Interviewer: The target is a bacterial thioredoxin-dependent peroxiredoxin: MKPRQKTPNLELNLINDTQWSLHKQEADSFTLLIFYRGLHCPVCKKQLESVKNHLDDLTERGIHVIGISMDTEKRAKKAGEEWDIDELPIGYELSRKTAEEWGLYFSEGISDKEPELFSEPGMFLVNSDGTLYFSSVQSMPFARPSIEDVIKAVDFIKDKDYPARGEA

The starting nanobody, numbered sequentially along its chain, is: QVQLVESGGGLVQAGGSLRLSCAASGSISSIDTIGWYRQAPGKQREVVATSRSDGSTKYADSVKGRFTISRDNDKNTVDLQMNNLKPEDTADYYCRALQFISYNGVPIYWGQGTQVTVSS

In silico complex, binder last:
Amino acid sequence: MKPRQKTPNLELNLINDTQWSLHKQEADSFTLLIFYRGLHCPVCKKQLESVKNHLDDLTERGIHVIGISMDTEKRAKKAGEEWDIDELPIGYELSRKTAEEWGLYFSEGISDKEPELFSEPGMFLVNSDGTLYFSSVQSMPFARPSIEDVIKAVDFIKDKDYPARGEA
Amino acid sequence: QVQLVESGGGLVQAGGSLRLSCAASGSISSIDTIGWYRQAPGKQREVVATSRSDGSTKYADSVKGRFTISRDNDKNTVDLQMNNLKPEDTADYYCRALQFISYNGVPIYWGQGTQVTVSS
């Protein structure tokens, strides 16, 4: 999937017991998708805590944010509670097929604390028309874009009317 | 859309008490988290106390045991009872509400603030 092309649809149940659909979002600027590894991941905890702490900044810029994993409902709700992030929309039970459509990597569990299979990190900005603006995908837990850098980038993009890159 | 109006601020002696009130207009029943924040001169705004729709509350360490948050859905108010006030509690106090709507993001509303001054 390339920038400026229509993204795959994405429909998820959220930990607040509502349904969420990417192409039904009425974001004023972007929908920010944050695919994380699951409850077992301390780096994911830090990332989503940082996102929650910037929620006012995201909302002010017209950005809708969602955290997404392949985790079960129970594990996702536990993450929402234990990480104190249930102010964020958190989707769970992402299917392998859908994760593949988004180009995510997968890992098999290597300890009793990990699920048998889970997706590795991904971050996407989606335009209000459902087209891709930006993607960042990692094969491992580390080296993710910070939310601070993403917010700064969005400010530049809106100030300069900067086009989506990577389209060729 | 929700509008928030704070009241109850003022000047009080150290060791005294104040009760702040946050009155909401609009649909407060859809508000997941509502709480009080404060900003002292030259400092960053910080969370003081929050009340969630499930009845849970959370307090900053600096106010635990002295401050109590209470939510009244019938009156559309969230109050902050502040006891044993200290000069370091001097700040502008703000009400913040967060509405959790899956298709419309996470709308956040702030009040205009109410000033609390604690003299020694």

Designer: All structures and effects on binding here are computed estimates, untested by experiment.

Interviewer: Is the binder with Arg52Leu in CDR2 and Leu98Tyr in CDR3 stronger than the starting design?

Designer: No, it's predicted to be far weaker. Arg52 forms a salt bridge with the target's Asp86, and Leu98 rests against the target's Glu87. Leucine cannot keep that charge pairing, and tyrosine adds bulk nearby. The variant has no reliable modeled placement, so either swap could be responsible.

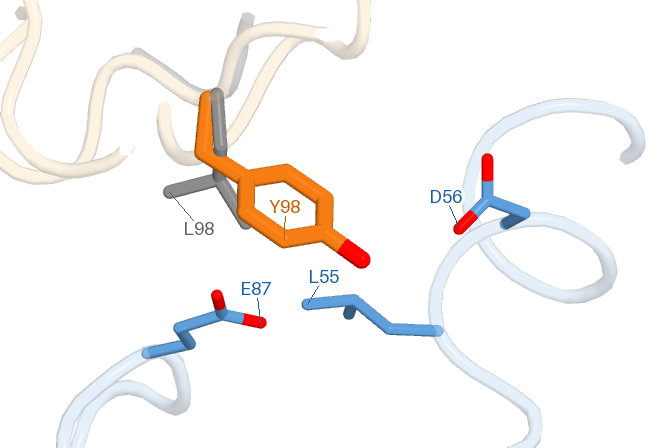
Leu98Tyr is overlaid on the earlier pose near target Leu55, Asp56 and Glu87, with the old side chain gray, the new one orange and target residues blue. Each close-up shows one of several predicted models, with close polar atoms joined by dashes; the discussion ignores those that don't recur across predictions.

Interviewer: Evaluate the effect of Phe100Gly and Tyr103Ile, both in CDR3, on affinity.

Designer: Predicted affinity decreases sharply. Phe100 lies against the target's Asn16 and Pro89, while Tyr103 shares a backbone hydrogen bond with the target's Glu26. The new contacts are uncertain. Glycine removes a ring and may loosen the loop, but I can't separate its effect from isoleucine's.

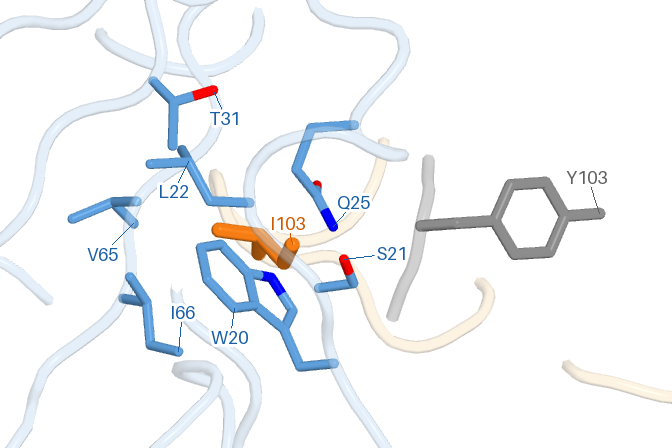
Tyr103Ile is overlaid on the earlier pose near target Trp20, Ser21 and Gln25.

Interviewer: What would you expect from Ile108Thr alone, also in CDR3?

Designer: Expect much weaker binding. Ile108 nestles against the target's Leu55 and Asp56, and the variant cannot be placed with confidence. Threonine is similarly branched but smaller and polar, which suggests that this spot needs hydrocarbon to cover the target's leucine.

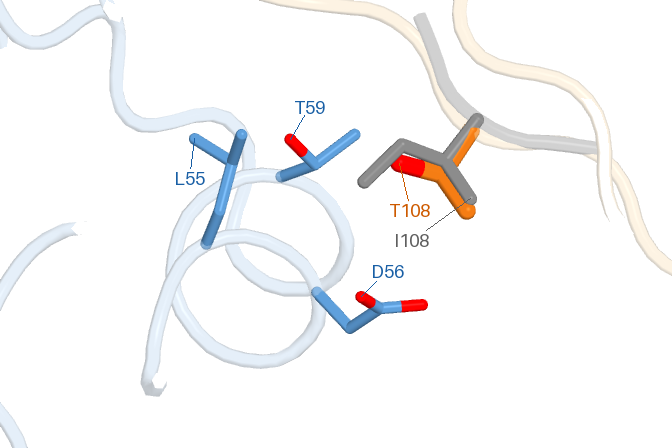
Ile108Thr is overlaid on the earlier pose beside target Leu55, Asp56 and Thr59.

Interviewer: Which better describes the binder with Pro107Asn and Ile108Gln: stronger than the best design so far, or weaker?

Designer: Weaker by a wide margin, in the prediction. Pro107 only grazes the target's Thr59, though it may stiffen CDR3. Glutamine again puts a polar group where Ile108 meets the target's Leu55. That fits the threonine result, but with paired swaps and no dependable pose, it remains an inference.

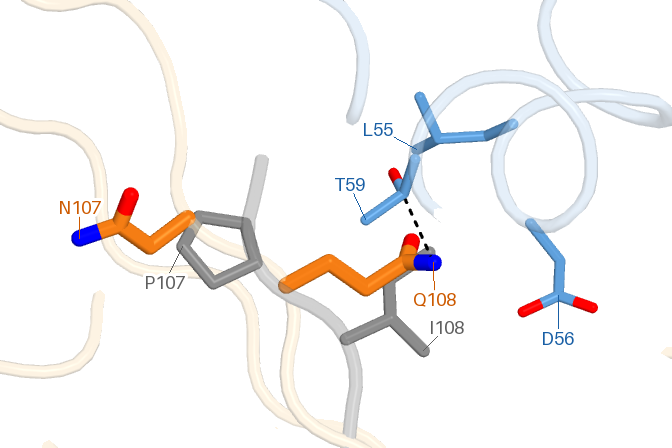
Pro107Asn and Ile108Gln are shown with target Leu55, Asp56 and Thr59.

Interviewer: What happens to binding with Arg96Tyr and Phe100Asn in CDR3?

Designer: It's predicted to fall steeply. Arg96 makes salt bridges with the target's Asp56 and Glu87, which neutral tyrosine cannot do. Asparagine also lacks the broad face that Phe100 offers the target's Pro89. Either loss could matter, and the variant's own contacts are unresolved.

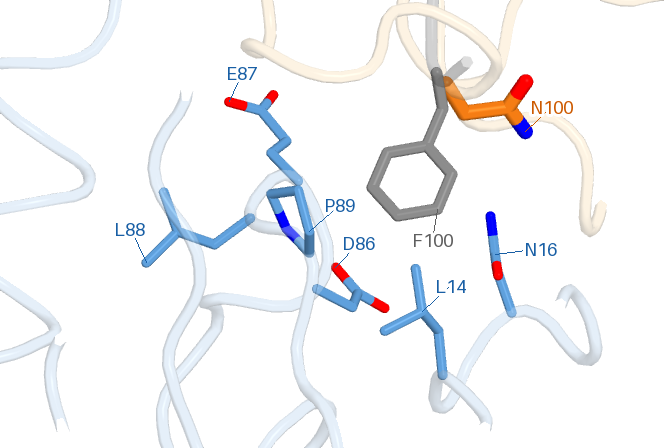
Phe100Asn is overlaid on the earlier pose near target Asn16, Glu87 and Pro89.

Interviewer: Is the variant with Thr33Ile in CDR1 and Gly105Met in CDR3 a stronger binder?

Designer: No, it's predicted to be weaker. Thr33 just brushes the target's Glu87, and the backbone of Gly105 hydrogen-bonds to the target's His64. Methionine might crowd that approach, or isoleucine might suit an acidic neighbor poorly. No trustworthy pose emerges to settle it.

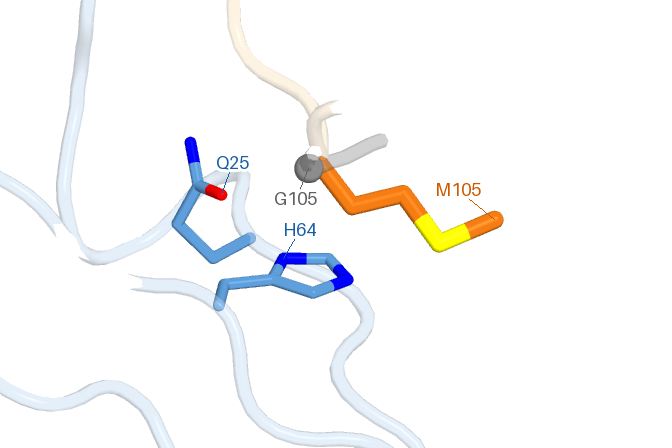
Gly105Met is shown with target Gln25 and His64.

Interviewer: Evaluate the effect of Asp32His, in CDR1, on affinity.

Designer: Predicted affinity increases, making this the best design so far. Asp32 has no consistent contact, whereas histidine lies against the target's Asp86 and Glu87. Removing a negative charge beside these acids plausibly eases repulsion. The binder's Arg52 also gains a salt bridge to target Asp84, and its Ile108 reaches target Thr59.

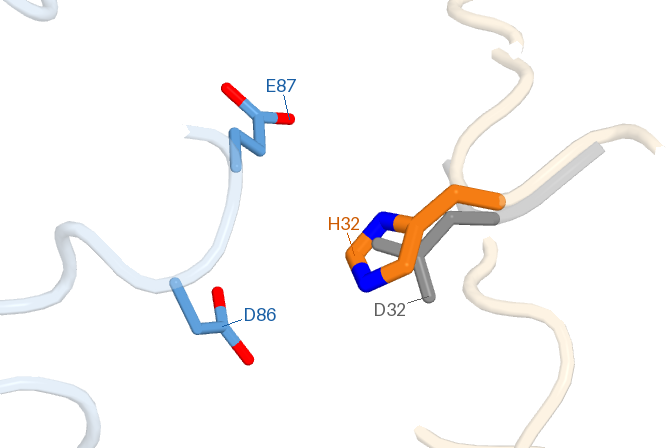
Asp32His is shown with target Asp86 and Glu87.

Interviewer: What would you expect if Ile108Phe were applied to that binder?

Designer: Expect far weaker binding. Isoleucine now fits against the target's Leu55, Asp56 and Thr59, while the phenylalanine variant finds no convincing placement. Being hydrophobic is apparently not enough here, and the rigid ring may be too large.

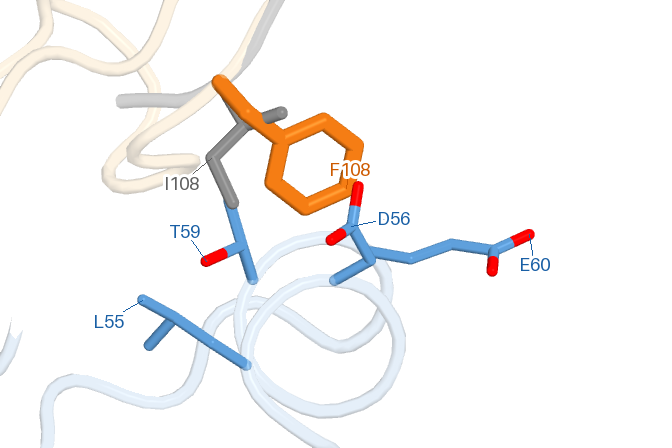
Ile108Phe is overlaid on the earlier pose near target Leu55, Asp56, Thr59 and Glu60.

Interviewer: With Arg52Lys in CDR2 and Asn104Gln in CDR3, is the binder stronger or weaker than the best design so far?

Designer: Stronger, by prediction, so both swaps carry forward. Lysine keeps arginine's salt bridges to the target's Asp84 and Asp86 and adds close contact with the latter. Asn104 touches and hydrogen-bonds to the target's Glu26, whereas Gln104 bonds through its backbone to the target's His64. The binder's Tyr103 also meets target Lys24. Neither swap can take sole credit.

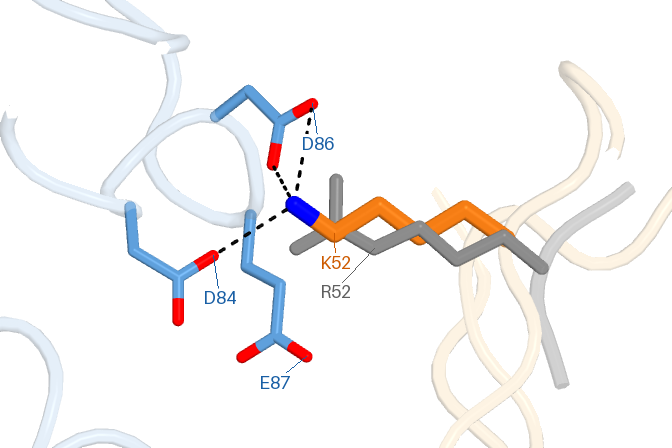
Arg52Lys is shown with target Asp84, Asp86 and Glu87.

Interviewer: What happens to binding with Tyr103His and Pro107Ala in CDR3?

Designer: It's predicted to go up, and both are kept. Histidine retains tyrosine's contact with target Lys24 and trades the backbone bond to target Glu26 for hydrogen bonds with the target's Gln19, Ser21 and Gln25. Alanine gives up proline's faint touch on target Thr59. The loop seems to resettle favorably, although the binder's Val106 and Trp110 lose hydrogen bonds, and either swap could drive that.

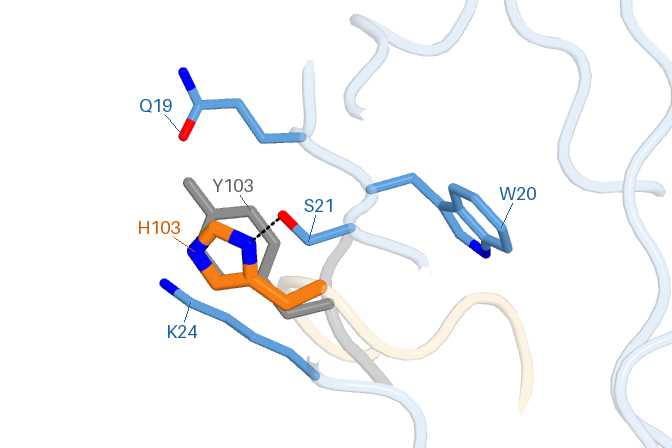
Tyr103His is shown near target Gln19, Trp20, Ser21 and Lys24, with the old binder overlaid on the new pose.

Interviewer: Is the variant with Arg96Asn and Phe100Asn a stronger binder?

Designer: No, it's predicted to be much weaker. At this stage the binder's Arg96 pairs with target Asp56, and its Phe100 covers the target's Asn16, Glu87, Leu88 and Pro89. Asparagine supplies neither the charge nor the ring. Both losses are plausible causes, with no credible pose to distinguish them.

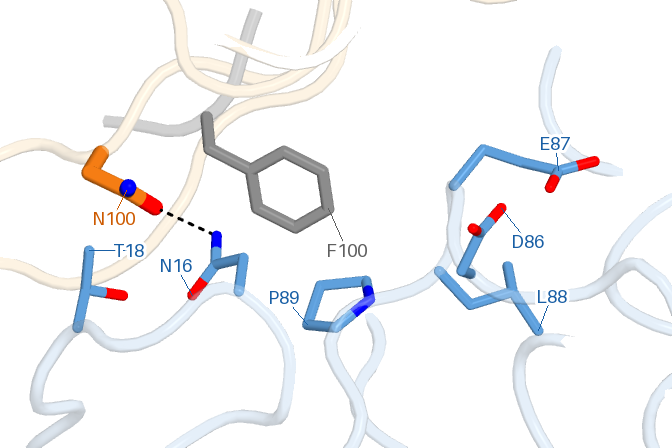
Phe100Asn is shown with target Asn16, Glu87, Leu88 and Pro89.

Interviewer: Evaluate the effect of His32Tyr on the binder's affinity.

Designer: There's no discernible effect on predicted affinity, so histidine stays. Histidine touches the target's Asp86 and Glu87, while tyrosine concentrates on Asp86 and hydrogen-bonds to it. Either ring seems acceptable beside these acids, consistent with the original aspartate's charge being a liability.

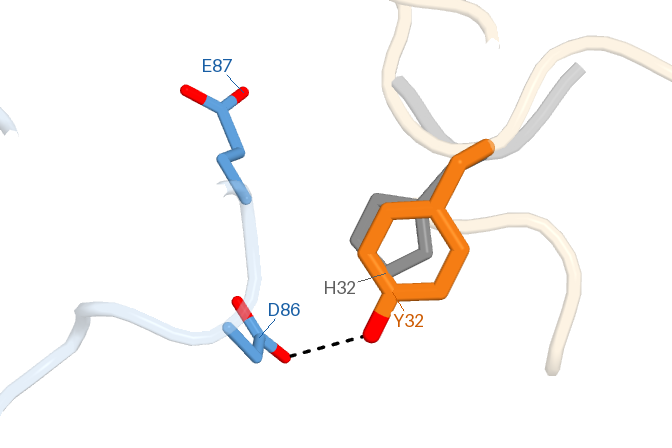
His32Tyr is shown with target Asp86 and Glu87.

Interviewer: What would you expect from Ser102Gly in CDR3?

Designer: Expect roughly unchanged binding, and serine remains. It only skims the target's Gln19, and glycine makes no lasting contact. The binder's His103 loses its hold on that glutamine, while framework Trp110 regains a hydrogen bond to target Asp56. Those shifts may offset each other.

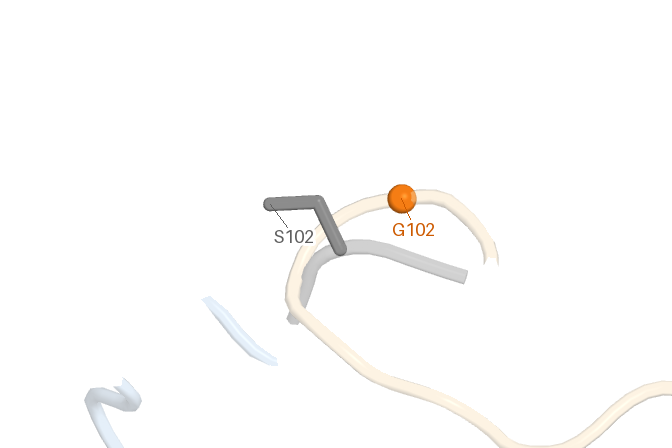
Ser102Gly is shown with the old binder overlaid on the new pose and no target residue near enough to draw.

Interviewer: Which describes the binder with Phe100Ile and Gly105Asn: stronger than the best design so far, or weaker?

Designer: Weaker, according to the prediction. Phenylalanine's broad contact shrinks to isoleucine's glancing touch on target Asn16. Asn105 meets and hydrogen-bonds to the target's His64, where glycine only brushes the target's Trp20 and Pro89. The lost ring may outweigh that gain, though this trial doesn't isolate it.

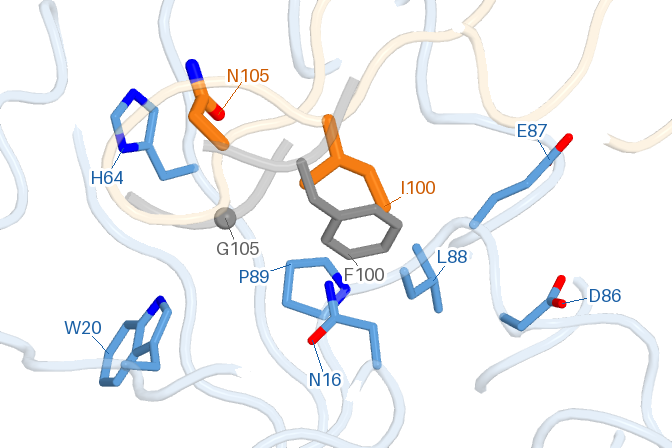
Phe100Ile and Gly105Asn are shown with target Asn16, Trp20, His64 and Pro89.

Interviewer: What happens to binding in the Ile108Lys variant?

Designer: It's predicted to drop a long way. Lysine still touches the target's Leu55 and Asp56, even forming a salt bridge with the aspartate, but no longer reaches target Thr59. Meanwhile the binder's Arg96 loses its own bridge to that aspartate. Lysine may compete for an existing partner while bringing charge next to a hydrophobic residue.

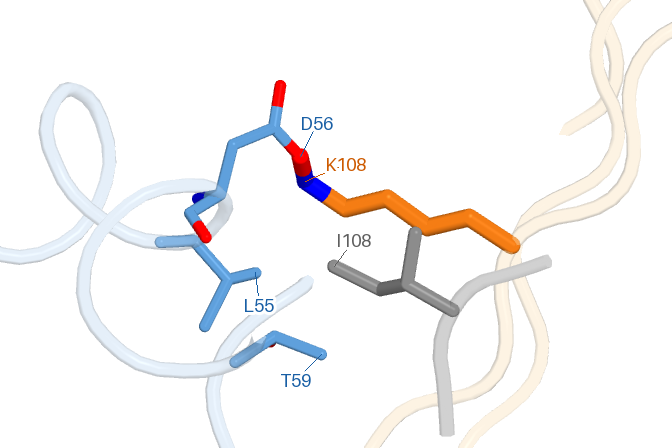
Ile108Lys is shown with target Leu55, Asp56 and Thr59.

Interviewer: Is the Ile108Leu variant a stronger binder?

Designer: No, it's predicted to bind about as well, and isoleucine is retained. Leucine preserves the contacts with the target's Leu55, Asp56 and Thr59. Set beside the polar, charged and aromatic replacements, this suggests that the site prefers a medium-sized aliphatic side chain, with some freedom in its branching.

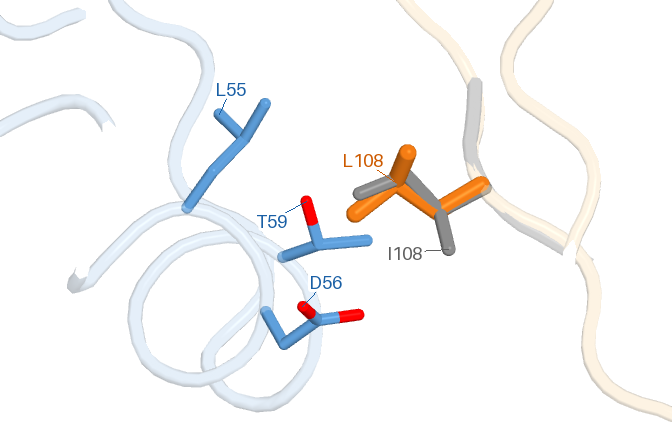
Ile108Leu is shown with target Leu55, Asp56 and Thr59.

Interviewer: Evaluate the effect of Gly105Ser on the binder's affinity.

Designer: Predicted affinity increases, and this becomes the best design so far. Glycine hardly reaches the target's Trp20 and Pro89, whereas serine settles against the target's His64. The binder's Gln104 gains contact with target Leu14 and hydrogen bonds to target Asn16 and Thr18, although its Phe100 and His103 lose some contacts. A small side chain may reposition the loop usefully. Methionine and asparagine appear here only alongside other swaps, so a size limit is uncertain.

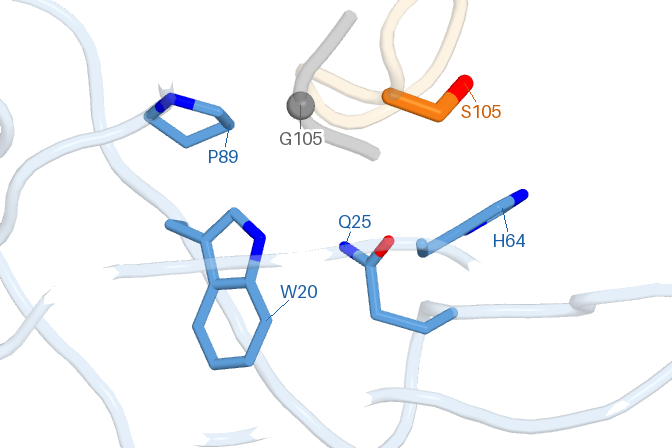
Gly105Ser is shown with target Trp20, Gln25, His64 and Pro89.

Interviewer: What would you expect from Thr33Lys in CDR1 with Leu98Tyr in CDR3?

Designer: Expect much weaker binding. Lysine turns threonine's hydrogen bond to target Glu87 into a salt bridge, and tyrosine touches that glutamate as leucine does. However, the binder's His32 loses contact with target Asp86 and Glu87, and its Lys52 loses the bridge to target Asp84. One or both larger side chains may displace their neighbors.

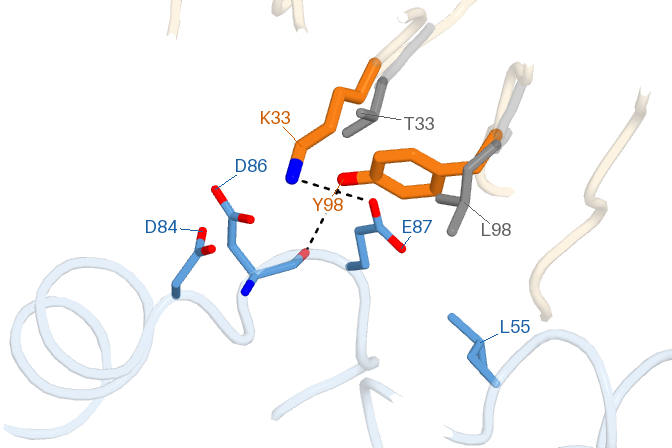
Thr33Lys and Leu98Tyr are shown with target Leu55, Asp84, Asp86 and Glu87.

Interviewer: Which design comes out best overall?

Designer: The one carrying Asp32His, Arg52Lys, Tyr103His, Asn104Gln, Gly105Ser and Pro107Ala. It's predicted to bind far better than the start, with a confidently modeled interface. Its sequence is: QVQLVESGGGLVQAGGSLRLSCAASGSISSIHTIGWYRQAPGKQREVVATSKSDGSTKYADSVKGRFTISRDNDKNTVDLQMNNLKPEDTADYYCRALQFISHQSVAIYWGQGTQVTVSS

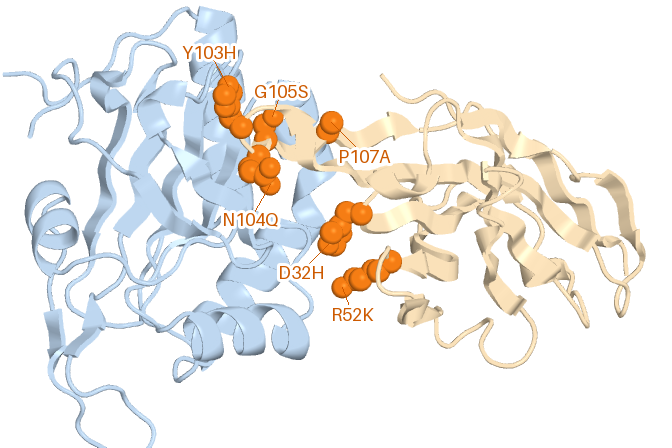
The whole final complex shows the target in pale blue, the binder in pale orange and side chains that differ from the start as orange spheres.

Interviewer: What does this target want from a binder?

Designer: The predictions favor well-placed positive charges facing its acids: binder Lys52 at target Asp84 and Asp86, binder Lys58 at target Asp84, and binder Arg96 at target Asp56, which framework Trp110 also hydrogen-bonds. At binder position 32, they prefer histidine or tyrosine to aspartate.

In CDR3, they favor isoleucine or leucine at 108, against the target's Leu55 and Thr59. They also support keeping Phe100 over target Pro89, though that evidence comes from paired swaps. Between those positions, polar His103, Gln104 and Ser105 suit the target surface around Lys24, Asn16 and His64.

They argue against polar, charged or aromatic residues at binder position 108 and, less certainly, against extra bulk at 33 and 98 or removing the charge at 52 and 96. A new salt bridge offers little predicted benefit when it comes at the cost of the contacts around it.